Sequence variants of a minibinder against a Eubacteriales inclusion body protein

The target is an inclusion body protein from Eubacteriales: MTETIVLKAQIRAQTKIVITVDTSRVLSGDTRGIFMIDNRAEVGSANEGTLELSTRCFAGDYVSWLVNPIDPDTQDTVSIAGFQVSSGNVFGGEGSPQPASDDNTYWMGRAFNQGTSTYQIKLLINGTHVIQWDPFITAV

The starting binder is: DFEKRDMMAKLFAQFPIKYKEYLKENPGLTEEEVKKLLEKNEMEIIKKKLPEEENLKLGIKTFDFFYGN

Structure prediction before any mutation:
């Protein structure tokens, strides 16, 4: 008997953002320990590697975020506690980022509308320390 | 520090650009074969430019997030 792995059609994000966190620096008050990188540099994302990443994507894209510590052997944990939108309407409410893993390290949203948004990410370190910053996303 | 961050960003952000170049240069390979070849070559570059083992692990994780599933 052959076990058939049923691969459900899964929504896969076309635009992918990685947040890598130097927890020692951030816990000491240095937010420049937050490194954001996406897979959209070719289509015009700016500020790769900074906390002010400006992602350029296409309207209709699903967008995913993965957060991890820079030191894979750290005892520190990182996760996303939430998102808010400061300006613009790229996510359109229905595309608002939602948790997509039980540990809140993987989130997914959708860029429903063309335009530019400034949005806020709340990072949670060790379940207690909250850091917030404002990257950008532009859907064309 | 900022120099390491800038190098990480430059190396990792190049993955999609190089993927397009690899597809053009290797028309006889499937997309999966191209992704494997790209991953192999980019991890060698990371080893040379960012020799700490944690940087290689991070590069692998970033590549898998971009192209794996």
């Amino acid at each position: 008997m052959t076990e058939t792995i049923v691969l459900k059609a899964q929504i896969r994000a076309q635009t992918k953002i990685v947040i890598t966190v130097d927890t020692s620096r951030v816990l000491s008050g240095d937010t420049r320990g937050i490194f954001m990188i996406d897979n959209r540099a070719e289509v015009g994302s700016a500020n790769e590697g900074t906390l002010e990443l400006s992602t350029r994507c296409f309207a209709g894209d699903y967008v995913s975020w993965l957060v991890n510590p820079i030191d894979p052997d750290t005892q520190d944990t990182v996760s996303i506690a939430g998102f808010q939108v400061s300006s613009g309407n790229v996510f359109g409410g229905e595309g608002s980022p939602q948790p997509a893993s039980d540990d809140n390290t993987y989130w997914m949203g959708r860029a429903f509308n063309q335009g530019t948004s400034t949005y806020q990410i709340k990072l949670l370190i060790n379940g207690t320390h909250v850091i917030q910053w404002d990257p950008f996303i532009t859907a064309v | 520090d900022f120099e390491k961050r800038d190098m990480m960003a430059k190396l990792f952000a190049q993955f999609p650009i190089k993927y397009k170049e690899y597809l053009k240069e290797n028309p006889g390979l499937t997309e999966e074969e191209v992704k494997k070849l790209l991953e192999k070559n980019e991890m060698e570059i990371i080893k040379k430019k960012l020799p700490e083992e944690e940087n290689l692990k991070l590069g692998i994780k970033t590549f898998d997030f971009f192209y794996g599933n």

Every structure and effect reported here comes from computational prediction, not from measurement.

Round 1. E54K performs about level with the starting design in silico. Binder Glu54, in helix 3, rests against target Pro72 and sits close to the like-charged target Asp71. Lysine removes that repulsion and keeps the proline contact, but forms no salt bridge in this pose. The starting design remains the running best.

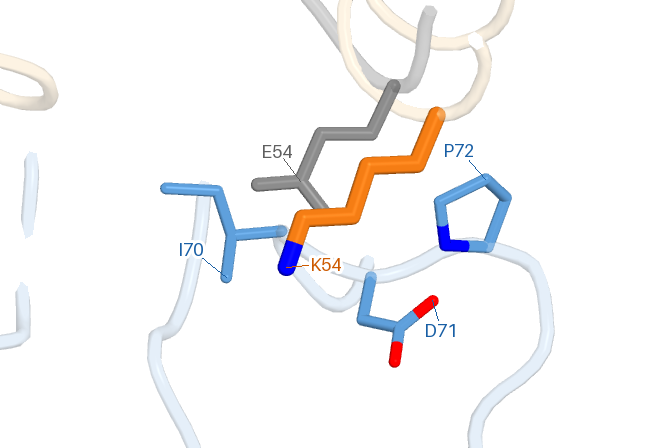
E54K near target Ile70, Asp71 and Pro72, with the old side chain in gray, the new one in orange and target residues in blue. These views use one predicted model apiece and draw its polar contacts as dashes; only those that persist from model to model count as bonds in the text.

Round 2. T62L underperforms the running best in silico. Binder Thr62, in helix 3, only grazes target Val18, and with leucine there the binder has no reliable placement. The longer side chain may need more room than the site offers, though so light a contact explains little.

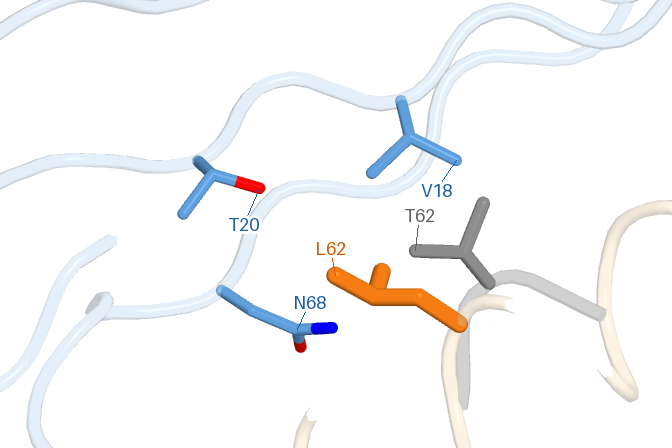
T62L beside target Val18, Thr20 and Asn68.

Round 3. With K20H+F65L+N69Y, the design underperforms in silico. Binder Lys20 makes a salt bridge to target Glu42, while the binder's terminal Asn69 just brushes target Arg12. Binder Phe65 lies across a patch of target strands that includes Val18, Leu66 and Tyr106, and its backbone hydrogen bonds to target Lys16. The variant's pose is uncertain. A mostly neutral histidine would weaken the salt bridge and leucine would cover less of the patch, but the effects cannot be separated.

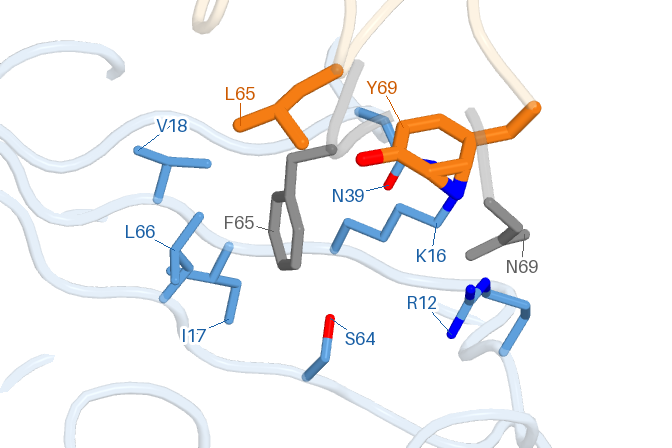
F65L and N69Y, with target residues including Arg12, Lys16, Val18 and Leu66.

Round 4. K61I+F65D underperforms the running best in silico. Both positions are in helix 3, where binder Lys61 leans on target Asn68, one turn from binder Phe65. No dependable complex emerges. Aspartate would put a charge on the largely nonpolar patch that the ring covered, a plausible cost, although isoleucine beside the polar target Asn68 may also contribute.

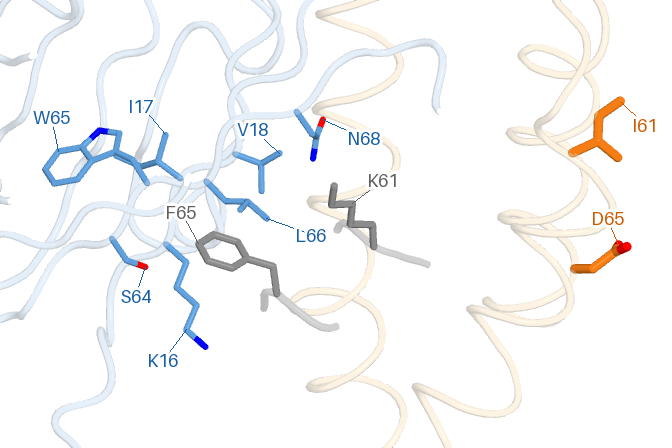
K61I and F65D laid onto the earlier design's pose, near target Lys16, Val18, Leu66 and Asn68.

Round 5. The single substitution M8V underperforms in silico. Binder Met8 extends from helix 1 to target Ile70, and the valine variant cannot be placed with confidence. Valine is shorter and branches close to the backbone, so it may both fall short of the isoleucine and suit the helix less well.

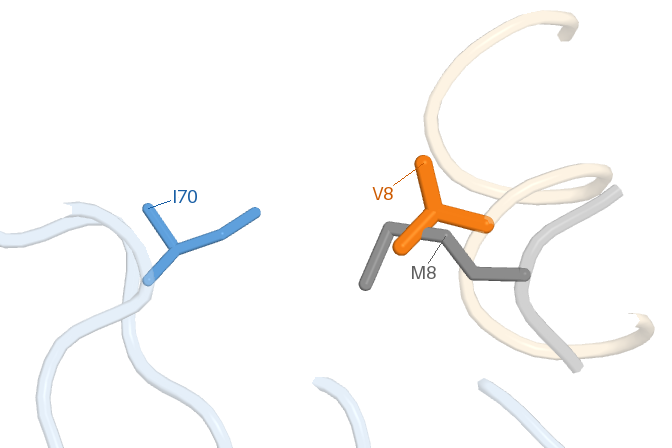
M8V next to target Ile70.

Round 6. D1Q+R5F outperforms the starting design in silico by a wide margin and becomes the running best. Binder Asp1 had faint contact with target Arg25, whereas Gln1 has no steady partner. Binder Arg5 lay against target Phe35, whereas Phe5 meets target Asp22, Ile70 and Asp71 in a shifted pose. Binder Ala9 now takes up target Phe35, and binder Asp6 forms a salt bridge with target Arg25, while contacts such as binder Phe12 with target Ile37 fade. The gain may come from this reseating of helix 1, and neither substitution can be credited alone.

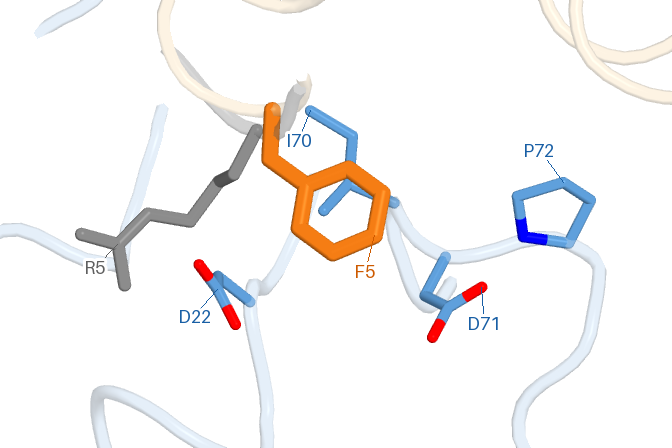
R5F with the old binder laid onto the new pose, near target Asp22, Ile70, Asp71 and Pro72.

Round 7. N55Y+F66L underperforms the new running best heavily in silico. In helix 3, binder Asn55 hardly reaches target Pro72, while binder Phe66 nestles among target Lys16, Val18, Ile37, Asp38 and Asn39. The prediction settles on no clear arrangement for the variant, so the contacts cannot tell us whether the added bulk at 55, the smaller side chain at 66 or their combination is responsible.

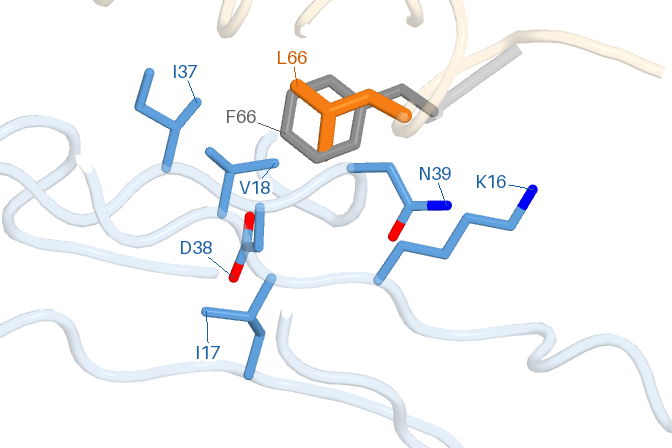
F66L among target Lys16, Ile17, Val18, Ile37, Asp38 and Asn39.

Round 8. The A13Y+I17F+N69E variant greatly underperforms in silico. Binder Ala13 sits just within reach of target Ile37, Glu48 and Gly49, binder Ile17 contacts target Glu48, and binder Asn69 has no lasting contact. Two new aromatic rings a turn apart could crowd this face of helix 1, but without a trustworthy pose that remains a guess.

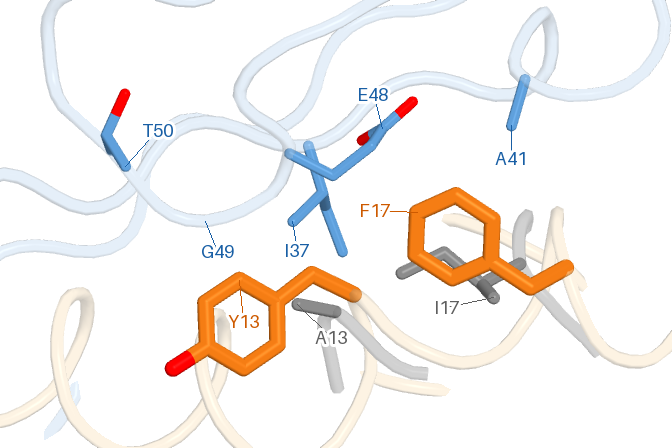
A13Y and I17F laid onto the earlier design's pose, near target Ile37, Ala41, Glu48 and Gly49.

Round 9. F5Y+P16Y+Y19H underperforms by a large margin in silico. All three lie in helix 1: binder Phe5 contacts target Asp22, Ile70 and Asp71, binder Pro16 fits against target Asp38 and Glu48, and binder Tyr19 skims target Glu42. Where the variant sits is unresolved. Replacing a compact proline with tyrosine could alter both helix shape and fit, though the other substitutions may share the blame.

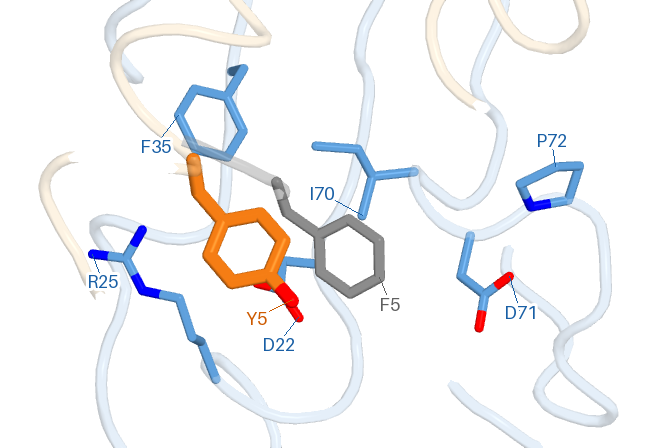
F5Y with target Asp22, Arg25, Phe35, Ile70, Asp71 and Pro72.

Round 10. On its own, G68A sharply underperforms the running best in silico. Binder Gly68, in the tail after helix 3, has no consistent target contact, and the alanine variant lacks a reliable pose, so contacts do not explain the result. One possibility is that the tail needs backbone angles that glycine adopts more easily.

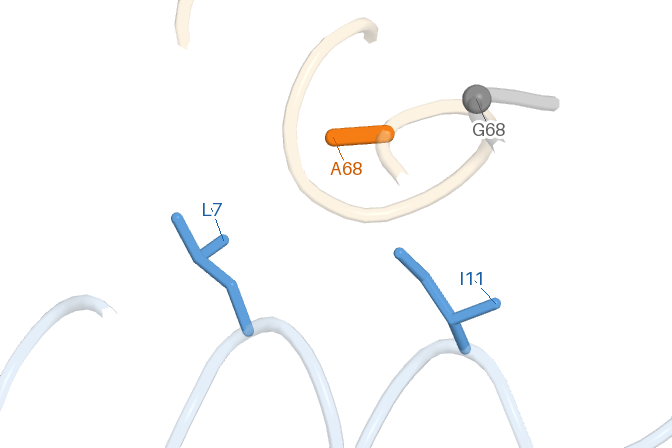
G68A shown with target Leu7 and Ile11.

Round 11. Together, I17F+E54K underperform markedly in silico. Binder Ile17 contacted target Glu48, but Phe17 lies against target Ala41 and Glu42. Binder Lys54 keeps the contact with target Pro72 and adds a salt bridge to target Asp71. Meanwhile the pose shifts: binder Phe5 trades target Asp22 and Asp71 for Thr20 and Phe35, and binder Asp6 loses its bridge to target Arg25. Since E54K was neutral in round 1, the bulky Phe17 is the likelier cause, though that earlier test had a different background.

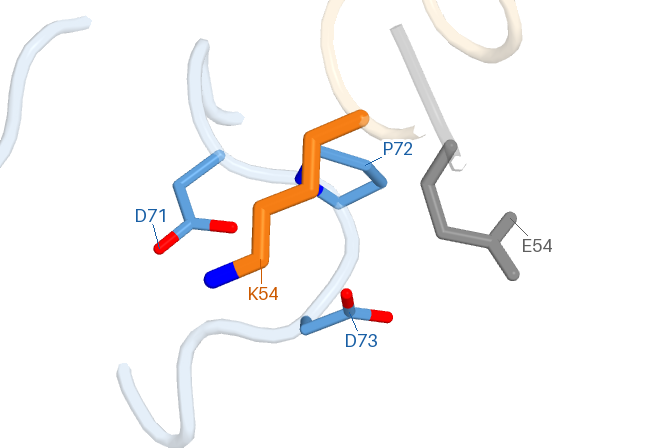
E54K beside target Asp71, Pro72 and Asp73.

Round 12. A9E+T62V+F65N strongly underperforms in silico. In the running best, binder Ala9 sits against target Phe35, binder Thr62 against target Val18, and binder Phe65 against target Lys16, Val18, Leu66 and Tyr106. No convincing placement is found for the variant. Glutamate at 9 and asparagine at 65 both bring polar groups to nonpolar surfaces, which is probably costly, while the effect of valine at 62 is unknown.

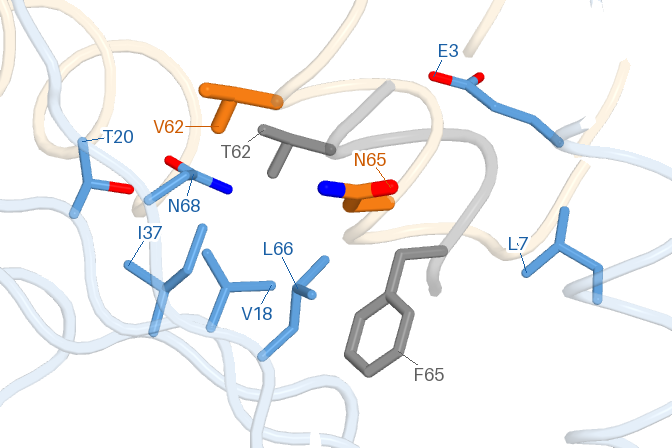
T62V and F65N laid onto the earlier design's pose, with target residues including Val18, Thr20, Leu66 and Asn68.

Round 13. F12L far outperforms the running best in silico and is carried forward with D1Q+R5F. Binder Phe12, in helix 1, only brushed target Ile37, and Leu12 lightly touches target Thr20, Ile37 and Ile70. The firmer gains lie elsewhere: binder Tyr19 and Leu23 meet target Glu42, and binder Leu58 meets target Asn68, although binder Phe5 leaves target Asp22. A smaller hydrophobic side chain seems to let both helices settle against the target.

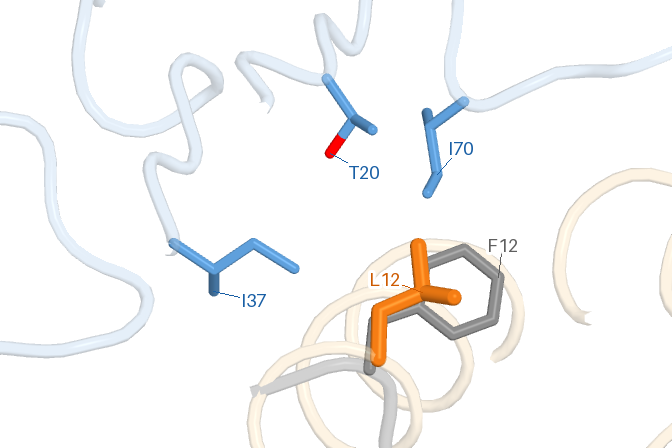
F12L near target Thr20, Ile37 and Ile70.

Round 14. With P16M+Y19L+N55Y, the design underperforms severely in silico. The substitutions replace binder Pro16, which rests on target Asp38 and Glu48, binder Tyr19, now in contact with target Glu42, and binder Asn55, at the edge of target Pro72. The resulting pose is too uncertain to read. Loss of the proline recurs from round 9 and N55Y from round 7, which makes both suspects without isolating either.

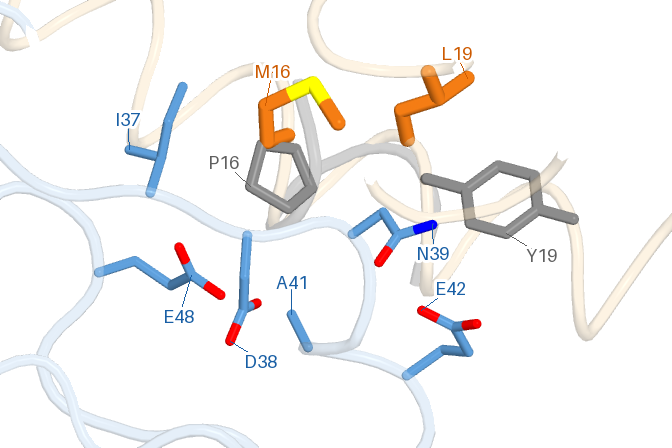
P16M and Y19L laid onto the earlier design's pose, near target Ile37, Asp38, Glu42 and Glu48.

Round 15. F5R+E54K+F66L outperforms the running best in silico and takes its place. The restored binder Arg5 keeps the contact that Phe5 had with target Ile70 and forms a salt bridge to target Asp22. Binder Lys54, still against target Pro72, bridges to target Asp71 and Asp73. Binder Leu66 keeps the neighbours of Phe66 and adds a backbone hydrogen bond to target Asn39. Binder Asp6 loses its bridge to target Arg25, and binder Phe65 its backbone bond to target Lys16. Better charge pairing plausibly outweighs these losses, but no substitution is isolated. E54K and F66L both appeared in losing combinations, so context appears to matter.

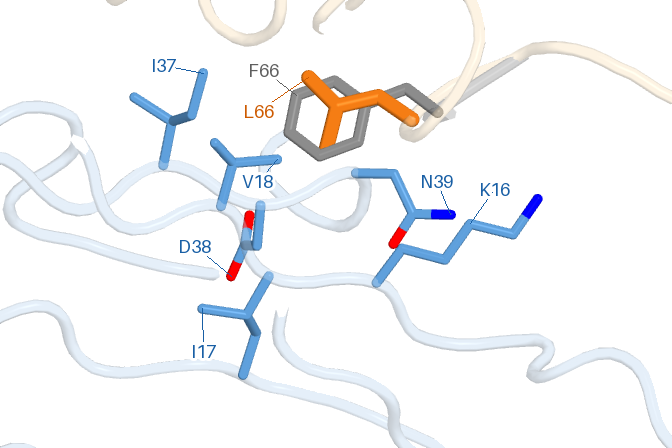
F66L surrounded by target Lys16, Ile17, Val18, Ile37, Asp38 and Asn39.

Round 16. R5K+P16E+L66D underperforms in silico by a wide gap, and its pose is undetermined. Lysine keeps the charge of binder Arg5 but may not reproduce its bridge to target Asp22. Glutamate in place of binder Pro16 would face the like-charged target Glu48. Aspartate in place of binder Leu66 would lie beside target Asp38 and the nonpolar Val18 and Ile37. Either new acid could account for the drop.

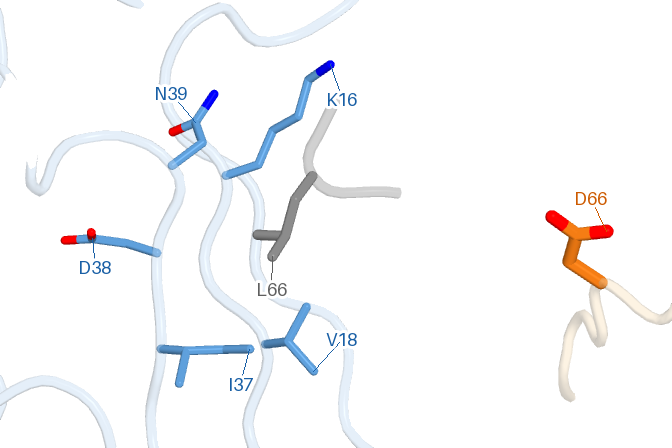
L66D laid onto the earlier design's pose, near target Lys16, Val18, Ile37, Asp38 and Asn39.

The best design overall comes from round 15 and differs from the start by D1Q+F12L+E54K+F66L. It far outperforms the start in silico, and its interface is predicted with confidence.

Its sequence is: QFEKRDMMAKLLAQFPIKYKEYLKENPGLTEEEVKKLLEKNEMEIIKKKLPEEKNLKLGIKTFDFLYGN

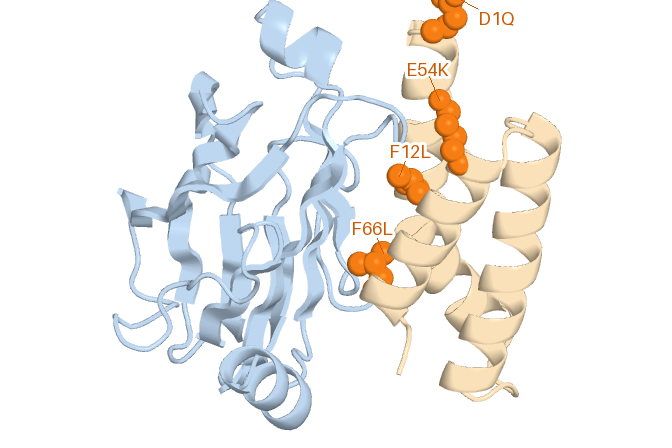
The whole final complex, with the target in pale blue, the binder in pale orange and side chains that differ from the start as orange spheres.

For this target, the predictions favor two helices that cover nonpolar strand surfaces and offer positive charges to nearby acidic loops. On helix 3, that means an aromatic Phe65 over target Val18, Leu66 and Tyr106, and a hydrophobic binder Leu66 against target Val18 and Ile37. Binder Thr62 adds a modest side chain at target Val18, binder Leu58 covers target Ile70 and Pro72, and binder Lys61 hydrogen bonds to target Asn68. In the tail, the backbone of binder Gly68 and Asn69 bonds to target Arg12.

On helix 1, they favor a long Met8 at target Ile70, a small Ala9 at target Phe35, and leucine over phenylalanine at position 12. Binder Pro16 and Ile17 sit against target Glu48, and binder Tyr19, Lys20 and Leu23 gather around target Glu42. The best design pairs binder Arg5 with target Asp22 and binder Lys54 with target Asp71 and Asp73, although those bridges depend on the rest of the sequence.

The clearest substitutions to avoid are M8V, T62L and G68A, each of which underperforms alone. Less certainly, because the evidence comes from combinations, the predictions disfavor polar or acidic side chains at binder positions 9, 65 and 66, aromatic rings at 13, 17 and 55, and the loss of Pro16.